# Antibody Fv variants against an iron-binding zinc finger CDGSH type domain-containing protein

Target sequence: MSKVQIKVMDNGSFRVTGDVELIDADGNKFETKPTFSLCRCGQSQKMPFCDGNHKGKFDSCVRAAKILDEQ

Starting Fv, numbered sequentially along each chain: VH: QVQLQESGAGLVKPSETLSLTCGVAGGSISGQVWSWIRQPPGKGLEWIGEIYNSRLISYNPSLKSRVTISVDTSKSQFSLKLSSVTAADTAVYYCARVDTEPSFGNPFDYWGQGTLVTVSS VL: DIQMTQSPSILSASVGDRVTITCRASQSTASQLAWYQQKPGKAPTLVIYDADDLASGVPSRFSGTESGTEFTLTISSLQPDDFATYYCQQSWEYPYTFGQGTKLEIK

Predicted complex (target, then binder):
Amino acid sequence: MSKVQIKVMDNGSFRVTGDVELIDADGNKFETKPTFSLCRCGQSQKMPFCDGNHKGKFDSCVRAAKILDEQ
Amino acid sequence: QVQLQESGAGLVKPSETLSLTCGVAGGSISGQVWSWIRQPPGKGLEWIGEIYNSRLISYNPSLKSRVTISVDTSKSQFSLKLSSVTAADTAVYYCARVDTEPSFGNPFDYWGQGTLVTVSS
Amino acid sequence: DIQMTQSPSILSASVGDRVTITCRASQSTASQLAWYQQKPGKAPTLVIYDADDLASGVPSRFSGTESGTEFTLTISSLQPDDFATYYCQQSWEYPYTFGQGTKLEIK
């Protein structure tokens, strides 16, 4: 089974790659691609998807606190 | 360094099926998004479709009734079949990888060299 | 479908010139716009992604801009290696679509 990857981009989106269902609060599905980006800055005009509104005005670089073994 | 190579017959008769394979080297075929794109001689580029792990497949609506894209993970290959071809399907066919490093877009970062397929009676 | 229209179709220029190629989208692309360079007999290569981000290994004389649905690719000082055909591509909505291309020729 493939794991879904969600990458927290520096100064940017949550980049999702994998077979997922993205649903709204009522349980209805959004149309998604195998890889897409979710807004992290809160300023997208295309919510919940990233539209580039984070560029130049969103400063967030996050690193995991612990590096996990791959086994 | 991911490397892509198209292979298949370069000449196809009208009404028959065009069949191509893309070999993927230098990386895993699983967990990546793979695409086929074509370019008629002297013309622009047309996206054919994309595939993720044989589970998520999307096709250009203009070709959807005639196209099948598939993955063979054991051979590290993905394939294109286009049925009922006409002269309008003559093109250079490229395989490509969708780049997931951008913050939000889905550009193509690795391309095969391309293979010309001519549809001729 | 989102239609991508490039202008000009052919651009003649000399080494050292500043050149600009335009791509217009028929509707919003959510900034998911890429530029490719293609030389005769070769596959396209990525130049710009996300409208204005430079792809790895691409010289800094290339830049991209976005204003609404209009995008530009600029080469600040044209080099011999830059004569090629350039395509824009949107990836916001299926089907992904390309502009018809701009051929940049030596004057």

All structures and binding outcomes here are computed predictions, not measurements.

## Round 1: light-chain Y96R

Here Y96R is examined, replacing a CDR-L3 tyrosine that rests against target K33. Predicted binding is diminished, so the starting design remains the reference. The arginine finds no stable partner, and CDR-H3 loses backbone hydrogen bonds to target S13, R15 and S37. A ring probably suits the target lysine better than another positive charge does.

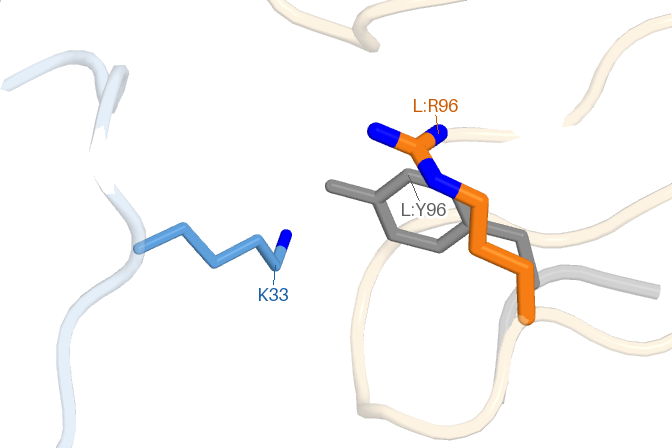
Light-chain Y96R beside target K33, with the old side chain gray, the new one orange and the target blue. Only one of the repeated predictions is pictured each time, with dashes for its possible hydrogen bonds; the text counts only contacts that most of the models share.

## Round 2: heavy-chain F104Q, light-chain W92Y

F104 in CDR-H3 lies against target C50, G52, H54 and K55, while W92 in CDR-L3 covers target K46 and F49. With F104Q/W92Y in place, the binder is predicted to underperform the reference. Glutamine hydrogen-bonds to target R15 and H54 but leaves G52 and K55, and tyrosine loses the tryptophan's packing. Either loss of nonpolar contact could be responsible.

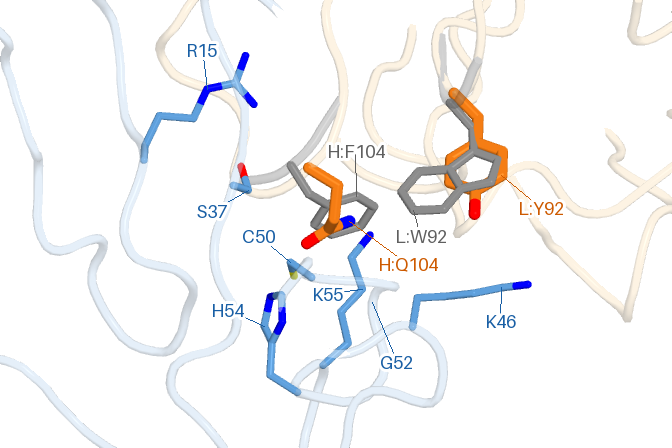
Heavy-chain F104Q and light-chain W92Y with target R15, K46, C50, H54 and K55.

## Round 3: heavy-chain T100W, light-chain W92M

T100W enlarges a CDR-H3 residue touching target T35, and W92M removes the ring beside target K46 and F49. I'd call the pair a predicted loser for binding. The new tryptophan reaches target K7 and R15 instead of T35, while methionine keeps target K46 but misses F49. Losing F49 again may matter, though neither replacement is isolated.

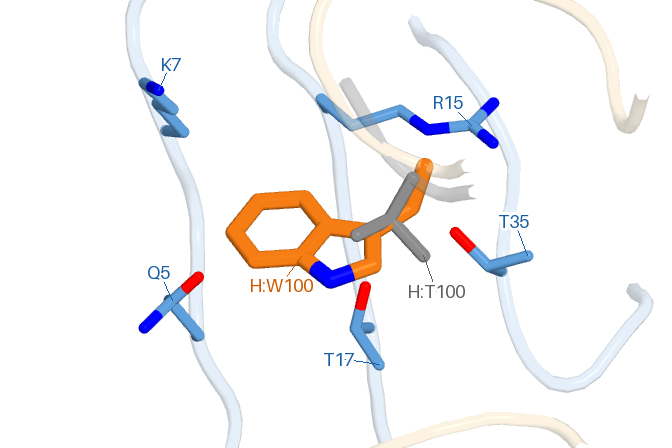
Heavy-chain T100W with target Q5, K7, R15, T17 and T35.

## Round 4: heavy-chain N53D

N53 in CDR-H2 only grazes target S2. The N53D mutant is classified as affinity-enhancing in the prediction and becomes the reference.

The aspartate makes no lasting contact itself. Heavy-chain G31, Y52 and F104 gain contacts with target S2, T17 and S37 respectively, while heavy-chain P102 and S103 give up backbone bonds. The benefit appears indirect, perhaps a resettling of the loops.

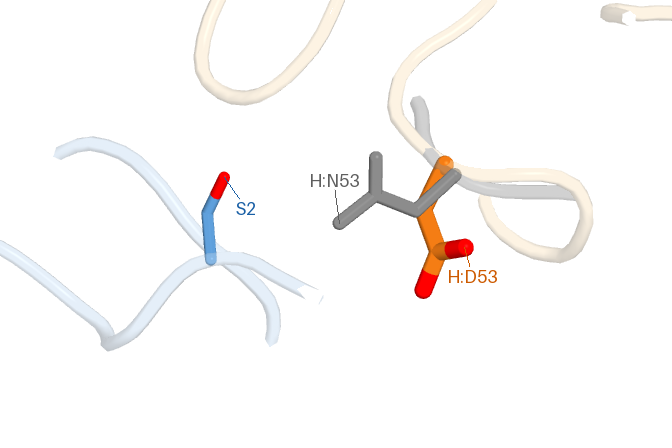
Heavy-chain N53D near target S2.

## Round 5: heavy-chain L56D/F104M

L56 in CDR-H2 leans on target D19 and P34, and F104 sits against the target loop spanning C50 to K55. Following L56D/F104M, predicted affinity decreases sharply. No reliable binding pose emerges, so contacts cannot explain the drop. Placing an acid beside target D19 and removing the aromatic ring are both plausible costs.

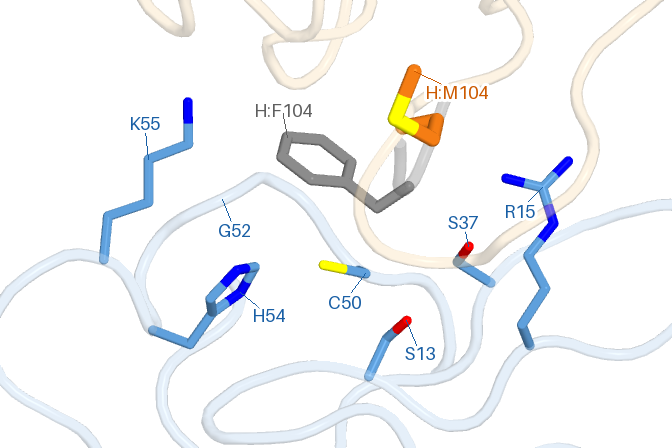
Heavy-chain F104M overlaid on the reference pose, with target R15, S37, C50, H54 and K55.

## Round 6: heavy-chain Y52W/N106Q

Y52 in CDR-H2 contacts target T17, G18 and P34. N106 in CDR-H3 hydrogen-bonds to target R15 and the T35 backbone. When Y52W/N106Q is introduced, modelled binding is greatly weakened.

Tryptophan trades target T17 for S2 and D19, glutamine loses target R15, and heavy-chain F104 loses its backbone bonds. One or both larger side chains may push CDR-H3 out of position.

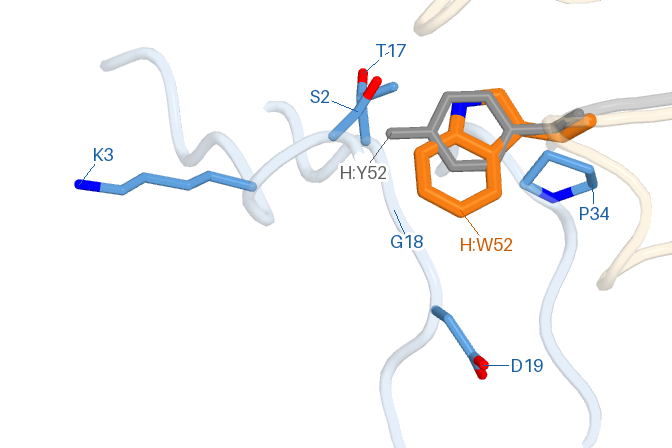
Heavy-chain Y52W with target S2, K3, T17, G18, D19 and P34.

## Round 7: heavy-chain D99N

Here D99N is examined, neutralizing a CDR-H3 residue in marginal contact with target R15. Predicted binding is severely diminished, and the complex cannot be modelled with confidence. The contacts do not explain so large an effect. The charge may support the loop's shape or complement the target arginine from a distance.

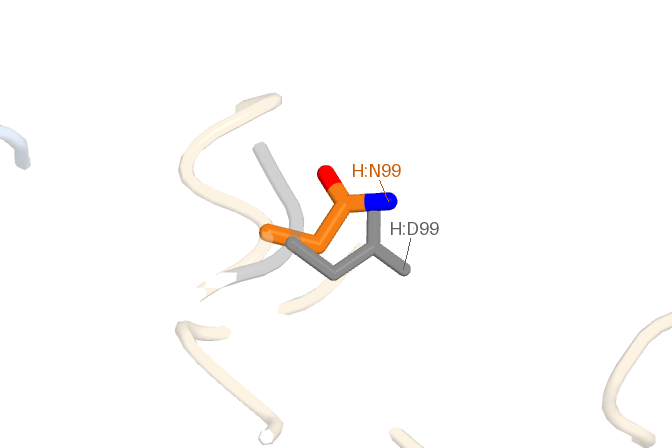
Heavy-chain D99N overlaid on the reference pose, with no target residue near enough to draw.

## Round 8: heavy-chain S30H/G105N

S30 in CDR-H1 brushes target S2, and G105 in CDR-H3 makes a backbone hydrogen bond to target R15. With S30H/G105N in place, the binder is expected to underperform the reference. Both contacts persist, leaving the cause unclear. The loop may need glycine's backbone freedom.

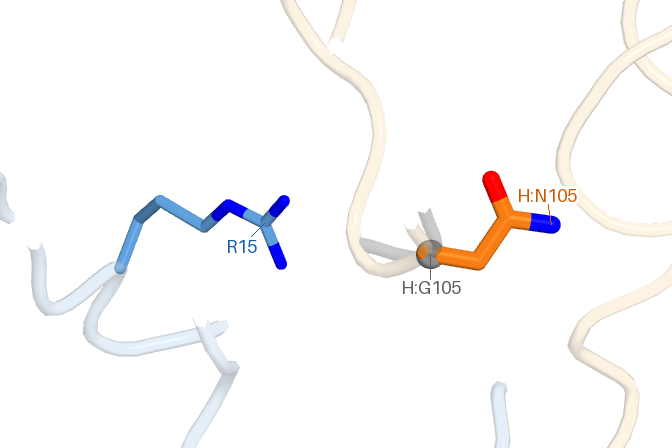
Heavy-chain G105N beside target R15.

## Round 9: heavy-chain T100A/N106L

T100 lies against target R15 and T35, the same residues to which N106 hydrogen-bonds. I'd call T100A/N106L a loser by a wide margin for predicted binding. Alanine offers only a backbone bond to target R15, while leucine touches target K33 and T35 but lacks a polar group. Heavy-chain V33 also leaves target T35, suggesting a poorer fit along that strand.

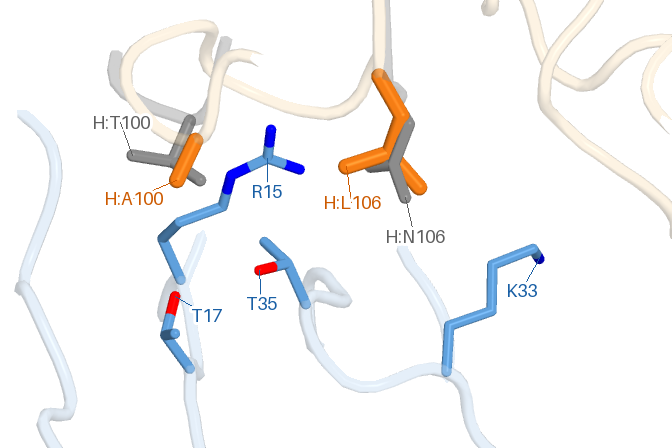
Heavy-chain T100A/N106L with target R15, T17, K33 and T35.

## Round 10: heavy-chain S103T

S103 in CDR-H3 makes a backbone hydrogen bond to target R15. The S103T mutant is computed to be affinity-neutral and is not kept. Threonine only skims target M9, R15 and S37, and heavy-chain N106 loses its bond to that arginine. Some individual bonds to target R15 therefore seem dispensable.

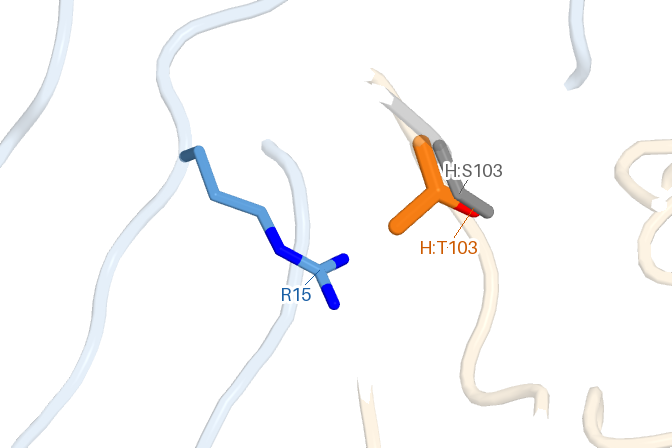
Heavy-chain S103T beside target R15.

## Round 11: heavy-chain V98I/P102E

In CDR-H3, V98 lightly touches target T35 and P102 grazes target M9. Following V98I/P102E, predicted affinity increases, and both replacements join N53D in the reference.

The new side chains remain peripheral, but heavy-chain D53, D99 and E101 gain hydrogen bonds to target S2, R15 and K7 respectively. A bulkier isoleucine or release of proline's constraint may position the backbone better, and the two cannot be separated here.

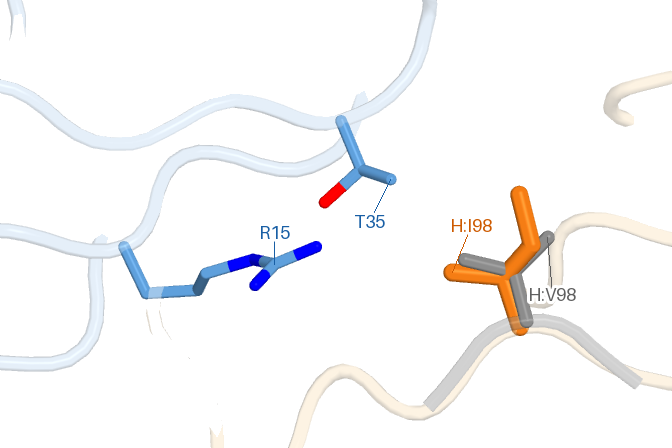
Heavy-chain V98I with target R15 and T35.

## Round 12: heavy-chain S103F, light-chain Y94R

S103 now bonds to target R15 through both backbone and hydroxyl, and Y94 in CDR-L3 flanks target K33. When S103F/Y94R is introduced, predicted binding is weakened. Arginine keeps target K33 and adds a salt bridge to E31 and a bond to the T32 backbone. Phenylalanine retains only the backbone bond. Its bulk or missing hydroxyl may outweigh those gains, or the lost tyrosine ring may matter.

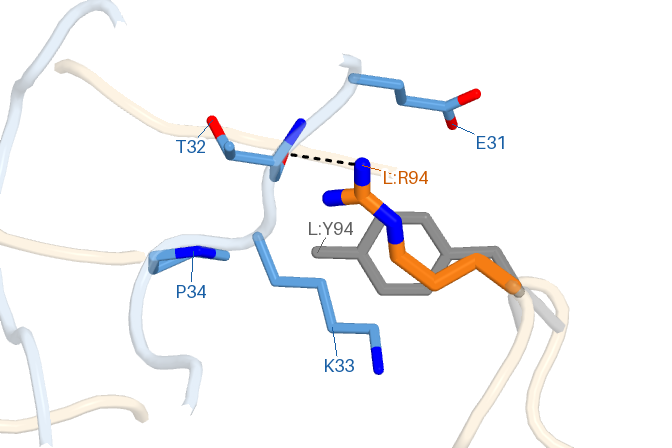
Light-chain Y94R with target E31, T32, K33 and P34.

## Round 13: heavy-chain R55E/L56R

Here R55E/L56R is examined in CDR-H2, where R55 touches target M1 and forms a salt bridge with D19, and L56 contacts target D19 and P34. Predicted binding is essentially unaffected, and the reference stays. The new arginine takes over the salt bridge and preserves leucine's packing, which probably offsets placing glutamate near the target's acidic D19.

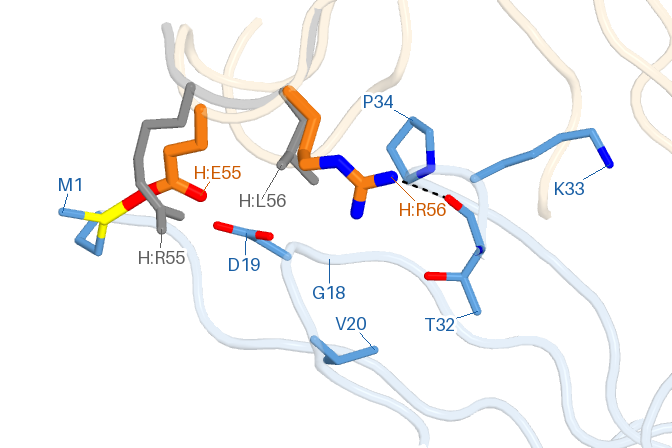
Heavy-chain R55E/L56R with target M1, D19, T32 and P34.

## Round 14: heavy-chain L56V/G105N

L56V shortens the side chain on target D19 and P34, and G105N again replaces the glycine bonded to target R15. With both in place, the binder is predicted to fall far below the reference. Those contacts survive, but heavy-chain D99 and S103 each lose a bond to target R15. Together with round 8, this casts suspicion on G105N, though valine may contribute.

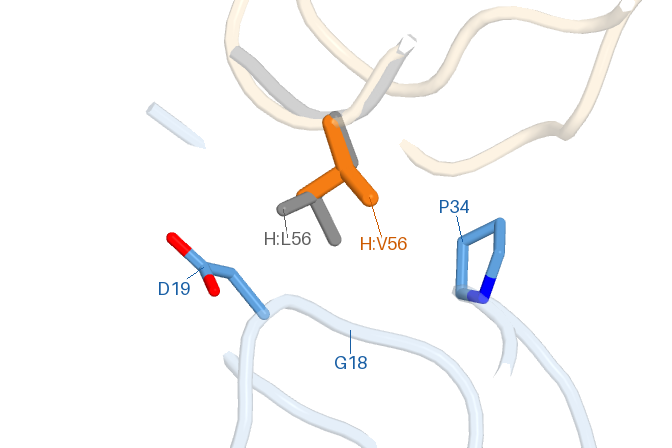
Heavy-chain L56V with target G18, D19 and P34.

## Round 15: heavy-chain V33I/S103L

V33 in CDR-H1 rests on target T35, and S103 hydrogen-bonds to target R15. I'd call V33I/S103L a heavy loser for predicted binding. Isoleucine adds contact with target P34, but leucine cannot make serine's side-chain bond, and heavy-chain G31 and D53 release target S2. The extra bulk may shift the loops.

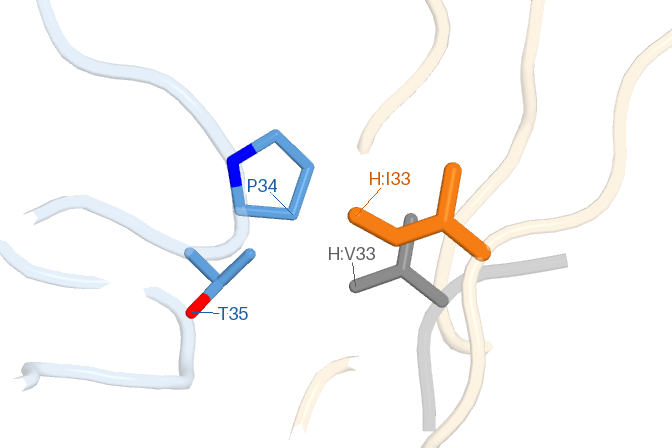
Heavy-chain V33I with target P34 and T35.

## Final design: heavy-chain N53D/V98I/P102E

The round 11 variant ranks best overall, with a confidently modelled interface and far better predicted binding than the start.

Final sequence: VH: QVQLQESGAGLVKPSETLSLTCGVAGGSISGQVWSWIRQPPGKGLEWIGEIYDSRLISYNPSLKSRVTISVDTSKSQFSLKLSSVTAADTAVYYCARIDTEESFGNPFDYWGQGTLVTVSS VL: DIQMTQSPSILSASVGDRVTITCRASQSTASQLAWYQQKPGKAPTLVIYDADDLASGVPSRFSGTESGTEFTLTISSLQPDDFATYYCQQSWEYPYTFGQGTKLEIK

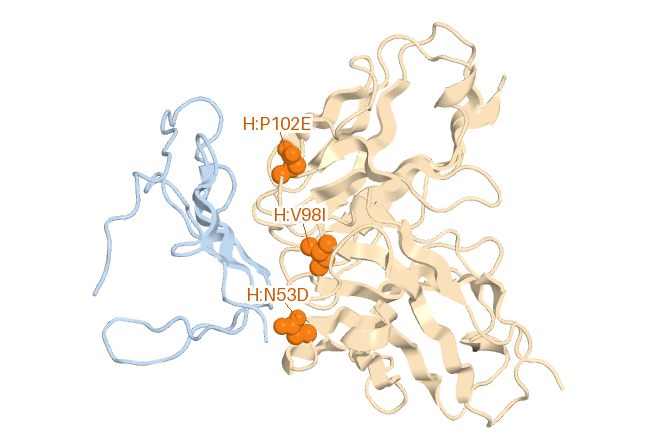
The final complex, with the target pale blue, the binder pale orange and side chains that differ from the start as orange spheres.

## What this target wants from a binder

The predictions favor a CDR-H3 that surrounds target R15 with hydrogen bonds, largely from its backbone. On the heavy chain, that means aspartate at 99 and a small hydroxyl side chain at 103. Paired replacements also point to keeping heavy-chain G105 and N106, with aromatic F104 against the target's C50 to K55 loop. Heavy-chain D53 and the I98/E102 pair appear to help indirectly.

Around this core, the models favor heavy-chain V33 and T100 on target T35, heavy-chain Y52 on target P34, and an arginine at heavy-chain 55 or 56 facing target D19. The light chain supplies aromatic rings, with W92 on target K46 and F49 and with Y94 and Y96 on target K33. Its acidic D52 and D53 pair with target K55, though no round tests them.

The predictions argue against neutralizing heavy-chain D99 or placing arginine at light-chain 96. Less directly, they disfavor trimming the large aromatics or adding bulk at heavy-chain 105 and 106, or beyond threonine at 103.